# Designing a minibinder for an archaeal RNA 2',3'-cyclic phosphodiesterase

The target is RNA 2',3'-cyclic phosphodiesterase from a Candidatus Bathyarchaeota archaeon.

Target sequence: MVRVFVSLDVENDDVSRRASEIQRRMVETKADLKLVDAKILHITLFFIGEIHESMVSRVCETLSRVEGQPVEIEIRGLGAFPTVSQPRVVFAKVGKGAAEVVERAKRVSEALFSIGFKASEEFSPHITLARVRSRLNIDKLVLFIKDNGDILIGETLTSRLRLKKSTLTPKGPVYETLWEKID

Starting binder: QERVSASMVAEAADEGLAALYSGNKKEAEDYVDIMLKLMKEMAKQGNSAESISKARDALEEVIEEVAKKENQ

Modelled complex:
């Protein structure tokens, strides 16, 4: 069994540096955070879950037929799930280019549905920056998120559709690219 | 207002499972709490039954693994 998902990766050094800066400022709130490594930021288009290793080639073949073009995306603003007032996941938003990312996620979902995977119809592009582990200093974190609701983090070209393997380790999930398609 | 998705719940599941495999049961339970709150928001936002079911599958996986660790 392998644990897999489909992503657009953020591979831009300037974006990684700016995201790290924001994460450092987030830590200064003294909230209880687990940060995502800014070098491996991504947008998850579709989470597949565990599949038999024999299914990997079938998934890759199916994904190879998903059409798309390179998309310049604007990474701007902070948000939180489930809500900004109750932050458990803090993320960067996608501004310009979001509609194209949404369309790509829809095509991925339709393609994978055709081979037996549950559909995912609701999608908002987001890039997870941190997870919140407790309510410690949550009020200061909420203010930080609100104060940075429109902060420009950067722009980057997305040109690679990837199937990623998630391996569970004591330090968290570790990702490996199993397959990619260049748009 | 951004939509909460099954993929977000599944990402939290990955973190919870990793915490559990490191022996940090408290951290894994914190991720179960995160997943529950995300799914509550999905319901408020009117997410489809399929999306809710997919998120529930991810949550049940973590709960089952937590239960296995309690028996060891």
């Amino acid at each position: 069994m392998v644990r897999v998902f489909v992503s657009l990766d953020v591979e831009n050094d300037d974006v990684s540096r700016r995201a790290s800066e924001i994460q450092r400022r987030m830590v200064e709130t003294k909230a209880d955070l687990k940060l995502v490594d800014a070098k491996i930021l991504h947008i998850t288009l579709f989470f597949i879950g565990e599949i038999h290793e024999s299914m990997v080639s079938r998934v890759c073949e199916t994904l190879s037929r998903v059409e798309g073009q390179p998309v310049e995306i604007e990474i701007r603003g902070l948000g939180a799930f489930p809500t900004v007032s109750q932050p458990r996941v803090v993320f960067a938003k996608v501004g310009k280019g979001a509609a194209e990312v949404v369309e790509r996620a829809k095509r991925v979902s339709e393609a994978l549905f055709s081979i037996g995977f549950k559909a995912s119809e609701e999608f908002s592009p987001h890039i997870t920056l941190a997870r919140v582990r407790s309510r410690l200093n949550i009020d200061k974190l909420v203010l930080f998120i609100k104060d940075n609701g429109d902060i420009l983090i950067g722009e980057t070209l997305t040109s690679r559709l990837r199937l990623k393997k998630s391996t569970l380790t004591p330090k968290g999930p570790v990702y490996e690219t199993l397959w990619e398609k260049i748009d | 207002q951004e939509r909460v998705s099954a993929s977000m719940v599944a990402e939290a599941a990955d973190e919870g499972l990793a915490a559990l495999y490191s022996g940090n049961k408290k951290e894994a339970e914190d991720y179960v709490d995160i997943m529950l709150k995300l799914m509550k928001e999905m319901a408020k936002q009117g997410n489809s039954a399929e999306s809710i079911s997919k998120a529930r599958d991810a949550l049940e996986e973590v709960i089952e693994e937590v239960a296995k660790k309690e028996n060891q």

All structures and binding changes described here are computational predictions, not experimental observations.

## Around the target's Phe81 and Leu168

What happens when the binder takes Met8→Gln and Glu41→Asp? Predicted binding is reduced. Met8, in the first helix, packs against the target's Phe81 and His126, while Glu41, in the second, rests on its Pro82. The variant docks differently, with Gln8 at the target's Pro170 and Asp41 out of steady contact. A polar amide may suit the aromatic patch poorly, though either substitution could be responsible.

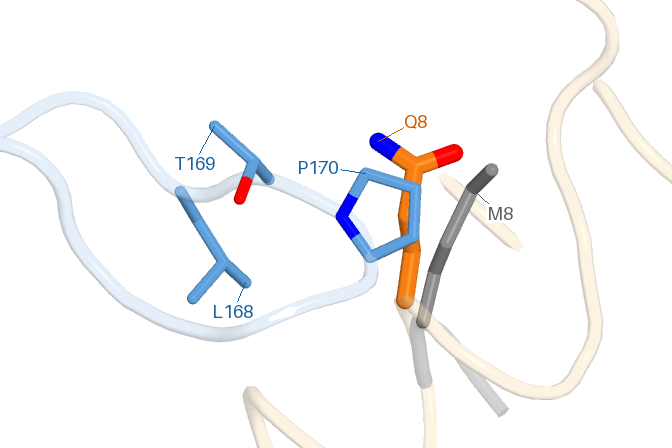
Met8→Gln near the target's Leu168, Thr169 and Pro170, with the old binder overlaid on the new pose; close-ups show old side chains in gray, new ones in orange and target residues in blue. The close-ups each come from a single predicted structure, whose polar contacts are dashed; some don't hold up in repeat predictions, and the text doesn't count them.

How do Glu2→Phe and Lys54→Met fare together? The modelled interaction gets much weaker. The binder's Glu2 forms a salt bridge with the target's Lys93, and its Lys54 hydrogen-bonds to the backbone of the target's Phe47. Neither hydrophobic replacement can make those bonds. The binder repositions, leaving Phe2 grazing the target's Pro170 and Met54 without a lasting partner.

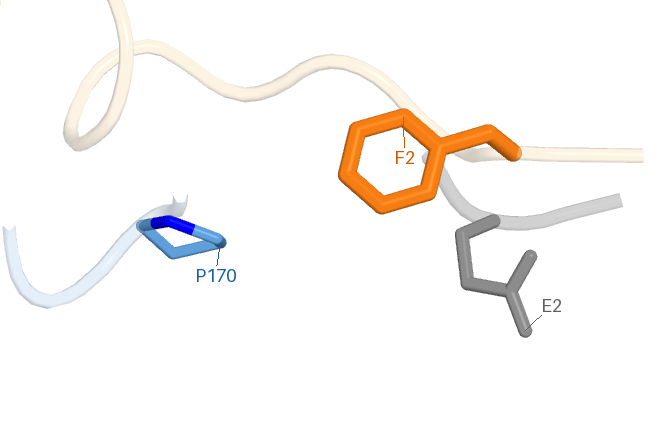
Glu2→Phe beside the target's Pro170, with the old binder overlaid on the new pose.

What about Leu17→Tyr with Glu41→Lys? This pair is predicted to be very harmful. The binder's Leu17 gives up its hydrophobic contact with the target's Leu168, and Tyr17 only brushes the target's Arg88. Lys41 loses the packing on the target's Pro82. As the pose shifts, the binder's Glu2 and Val4 also leave the target's Phe81. The starting sequence remains the working design.

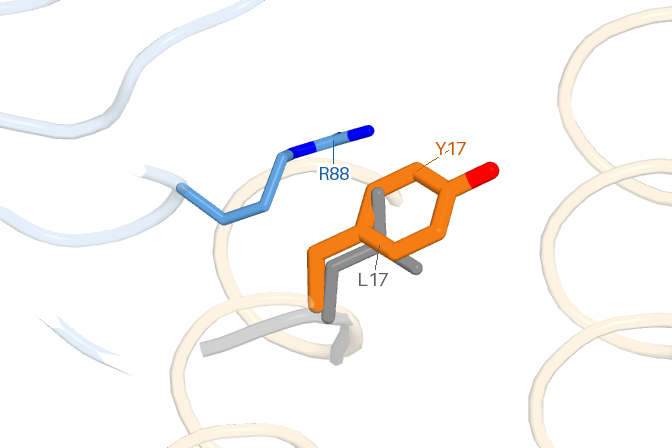
Leu17→Tyr near the target's Arg88, with the old binder overlaid on the shifted pose.

## Facing the target's loops

What do Ala18→Ser and Asn47→His do? Predicted binding is greatly improved, and this variant becomes the working design. Ala18 touches the target's Leu168, Gly172 and Pro173, whereas Ser18 packs only on Gly172. His47, in a binder loop, keeps the contact Asn47 has with the target's Glu122. Elsewhere, the binder's Met8 gains the target's Phe91, and its Glu11 switches hydrogen bonds from the target's Thr44 to Thr128. These contacts do not clearly explain the gain, and neither substitution is tested alone.

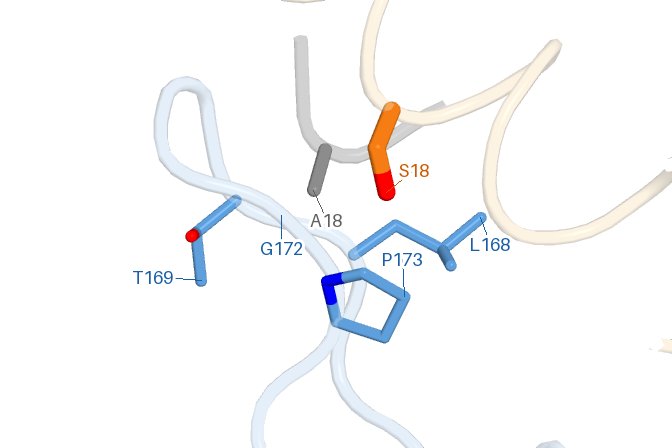
Ala18→Ser beside the target's Leu168, Thr169, Gly172 and Pro173.

How does the binder respond to Ser5→Leu, just before its first helix? The substitution is predicted to destabilize the complex severely. Ser5 only skims the target's Glu122 and Ser124, yet with Leu5 the binder adopts another pose, where this residue has no steady contact. Perhaps leucine is too bulky to let the binder's N-terminal loop lie against the target.

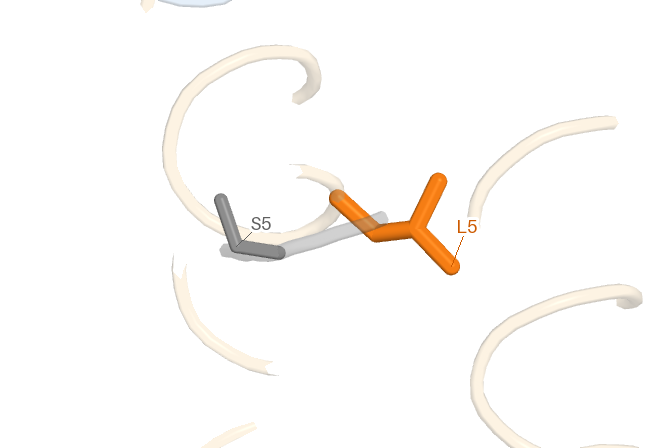
Ser5→Leu, with the old binder overlaid on the new pose and no target residue near enough to draw.

What does Asp30→Ser change in the second helix? The modelled interaction gets stronger, so Ser30 joins the working design. Asp30 hardly reaches the target's Arg88. Ser30 hydrogen-bonds to that arginine and to the backbone of the target's Arg133, against which it also packs. An acid might seem the natural partner for arginines, but a small, neutral hydroxyl apparently fits closer and can accept or donate hydrogen bonds.

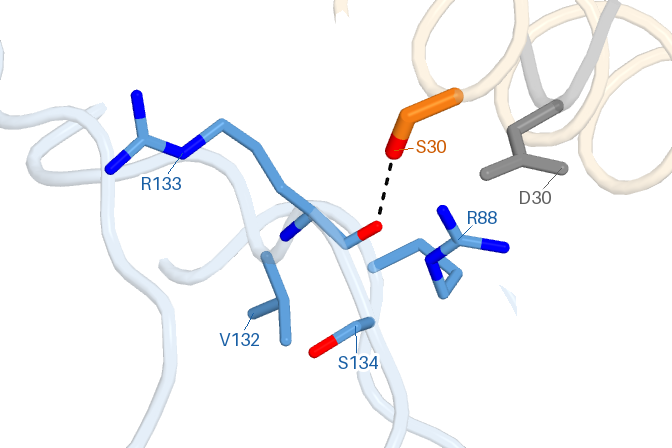
Asp30→Ser among the target's Arg88, Val132, Arg133 and Ser134.

## The charged contacts

What follows from Glu11→Gln and Glu15→Met in the first helix? Predicted binding is sharply reduced. Both binder glutamates form salt bridges with the target's Arg131; Glu11 also hydrogen-bonds to its Thr44, and Glu15 pairs with its Lys34. In the variant's altered pose, Gln11 moves to the target's Pro170, while Met15 retains only packing on the target's Arg131 and Pro173. The paired negative charges probably hold the helix in register.

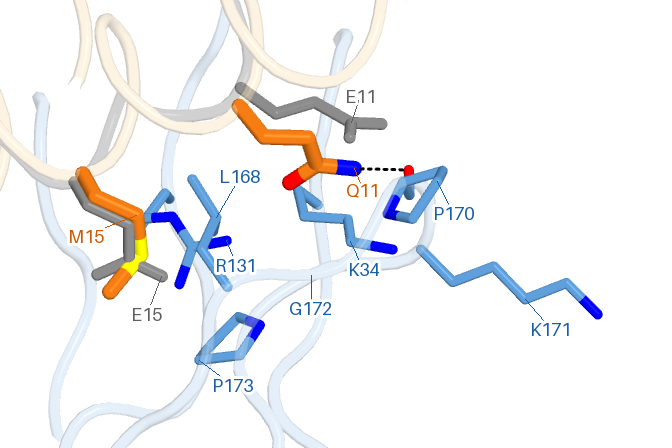
Glu11→Gln and Glu15→Met near the target's Lys34, Arg131 and the Leu168–Pro173 segment, with the old binder overlaid on the new pose.

And Arg3→Ile, in the binder's N-terminal loop? It is predicted to be harmless but brings no clear gain, so arginine stays. Ile3 loses the salt bridge to the target's Glu121 but preserves packing on its Phe123 and backbone hydrogen bonds with its Ser124. Backbone pairing seems to matter more here than charge.

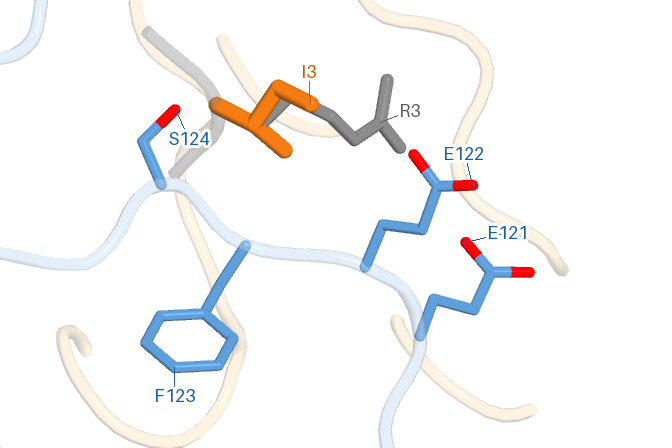
Arg3→Ile alongside the target's Glu121, Glu122, Phe123 and Ser124.

What does the charge reversal Lys37→Glu do? Predicted binding is essentially unchanged, and the working design keeps lysine. The binder's Lys37 sits near the like-charged Arg88 of the target, and Glu37 turns that into a salt bridge. However, the binder's Asp33 loses its own bridge to Arg88, and Ser30 loses its backbone hydrogen bond there. The arginine appears simply to trade partners.

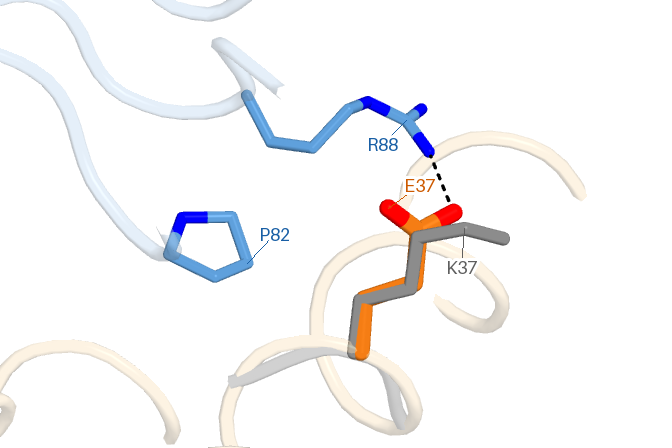
Lys37→Glu near the target's Pro82 and Arg88.

## Small side chains at the interface

How does Ser22→Val play out? The modelled interaction gets far weaker. The binder's Ser22 rests on the target's Pro170, but Val22 ends up against the target's Phe81, Val89 and His126 in a different pose. The branched, nonpolar side chain may fit poorly at the original site, or may favor a competing arrangement.

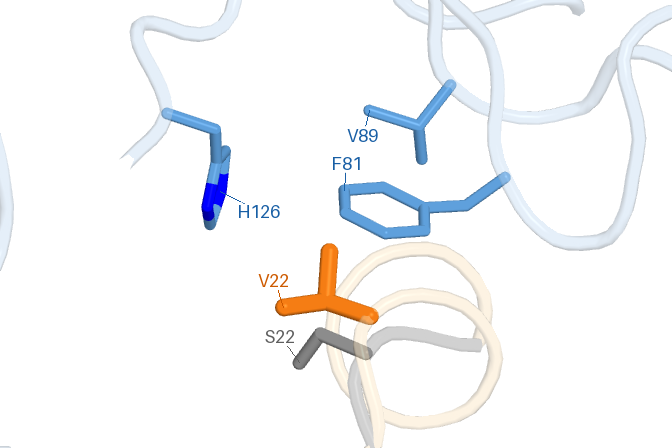
Ser22→Val by the target's Phe81, Val89 and His126, with the old binder overlaid on the new pose.

What if Ser30→Asp is combined with Ser51→Asp? The pair is predicted to destabilize the complex substantially. The binder reorients: Asp30 lands on the target's Phe47, away from serine's hydrogen-bonding partners, and Asp51, in the third helix, loses contact with the target's Glu121. Earlier designs hold their pose with Asp30, so Asp51 likely contributes, perhaps by bringing extra bulk and negative charge to that glutamate.

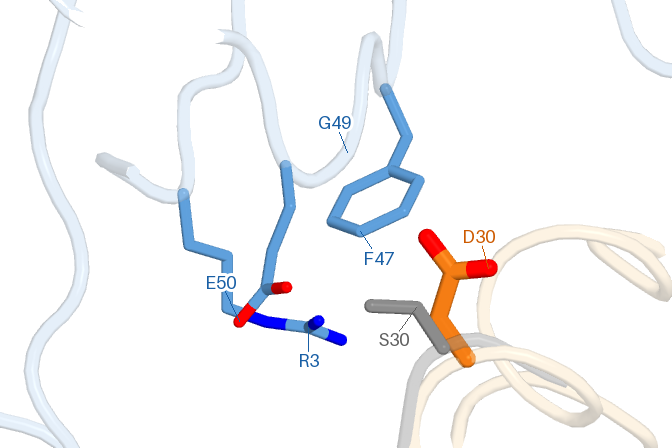
Ser30→Asp near the target's Arg3, Phe47, Gly49 and Glu50, with the old binder overlaid on the new pose.

Where do Ala10→Ile and Ser51→Gln lead? They are predicted to be very harmful, and the working design stands. The binder's Ala10 packs on the target's Phe47, and its Ser51 on the target's Glu121. The pose changes, and neither larger replacement keeps a steady contact. Crowding is plausible at either site; it would also account for both an acidic and a neutral residue at 51 appearing in weaker predicted complexes.

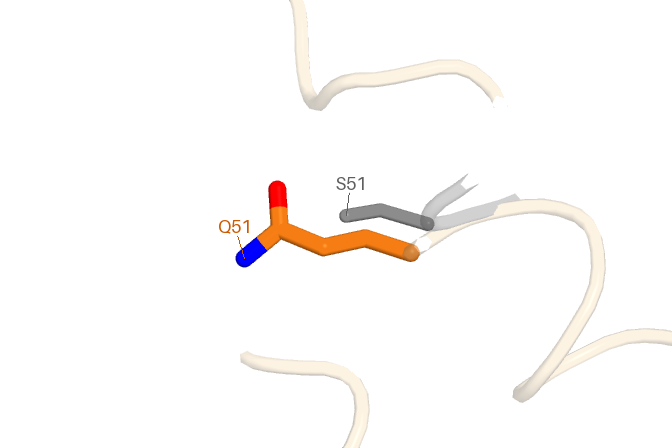
Ser51→Gln, with the old binder overlaid on the new pose and no target residue within drawing range.

## Along the binder's helices

What is the effect of Ile63→Leu in the third helix? Predicted binding is about the same, and the substitution is not retained. Neither side chain makes steady contact with the target, so exchanging these hydrophobic isomers probably leaves the binding face undisturbed.

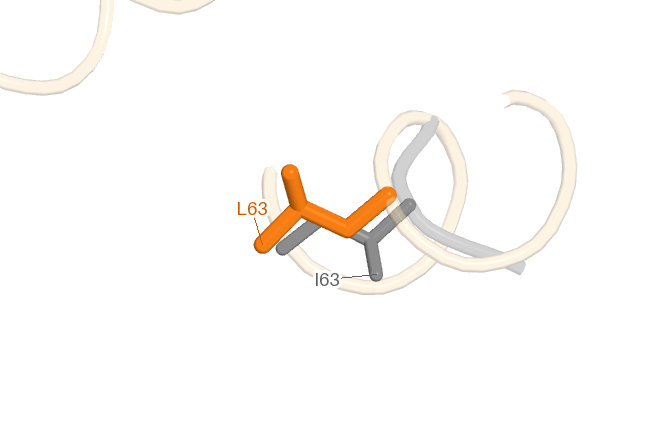
Ile63→Leu, with no target residue close enough to show.

And Met39→Ile in the second helix? It is predicted to be harmless, with no real benefit, so methionine stays. This binder position also has no lasting target contact before or after, and seems to accept either nonpolar residue.

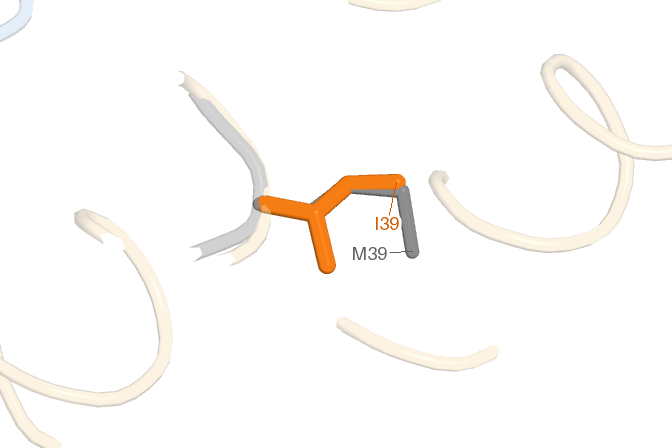
Met39→Ile, with no target residue near enough to draw.

How do Met8→Val and Ala10→Gly fare in the first helix? They are predicted to stabilize the complex, and both enter the working design. Val8 keeps the contact with the target's Phe81 and exchanges its His126 for Val89. Gly10 only grazes the target's Phe47, where alanine packs. The binder's Gln1 also gains a hydrogen bond to the backbone of the target's Ala80, and its Leu38 packs on the target's Pro82. Smaller side chains may let the helix settle better, though their separate effects are unknown.

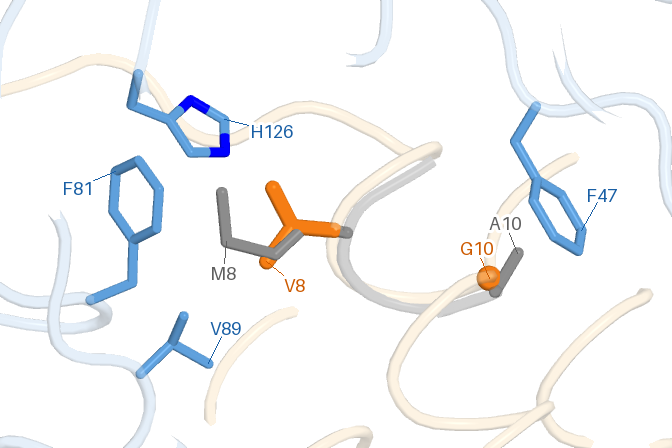
Met8→Val and Ala10→Gly near the target's Phe47, Phe81, Val89 and His126.

## What the target wants

The best design overall carries Met8→Val, Ala10→Gly, Ala18→Ser, Asp30→Ser and Asn47→His. Its predicted binding is greatly improved over the start, and its interface is modelled with confidence. Here, Ser18 also hydrogen-bonds to the backbone of the target's Thr169 and Gly172.

Final binder: QERVSASVVGEAADEGLSALYSGNKKEAESYVDIMLKLMKEMAKQGHSAESISKARDALEEVIEEVAKKENQ

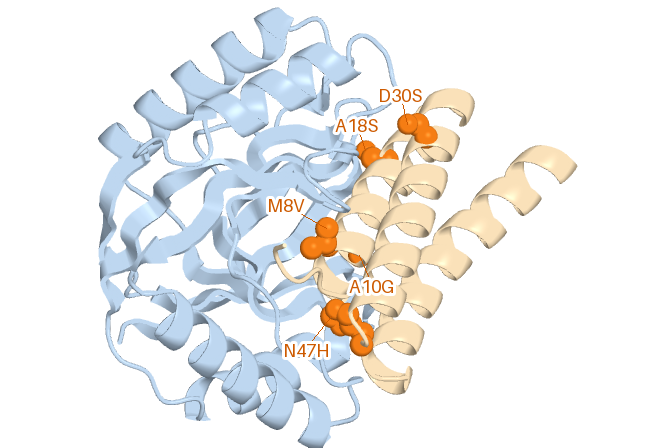
The final complex, with the target in pale blue, the binder in pale orange and side chains that differ from the start as orange spheres.

The predictions favor nonpolar binder residues at 4, 8 and 38 against the target's Phe81, and leucine at 17 against its Leu168. They favor glutamates at binder positions 11 and 15 for the target's Arg131 and Lys34, glutamate at 2 for its Lys93, and lysine at 54 for the backbone of its Phe47. Serine suits position 30, between the target's Arg88 and Arg133, and the best design pairs Ser18 with His47. Much of this evidence comes from double substitutions, so individual roles remain inferences.

Binder positions 3, 37, 39 and 63 tolerate the alternatives tried. The predictions argue against stripping charge from the first helix's glutamate pair, and against larger side chains at binder positions 5, 10, 22 and 51, where every variant with added bulk docks differently.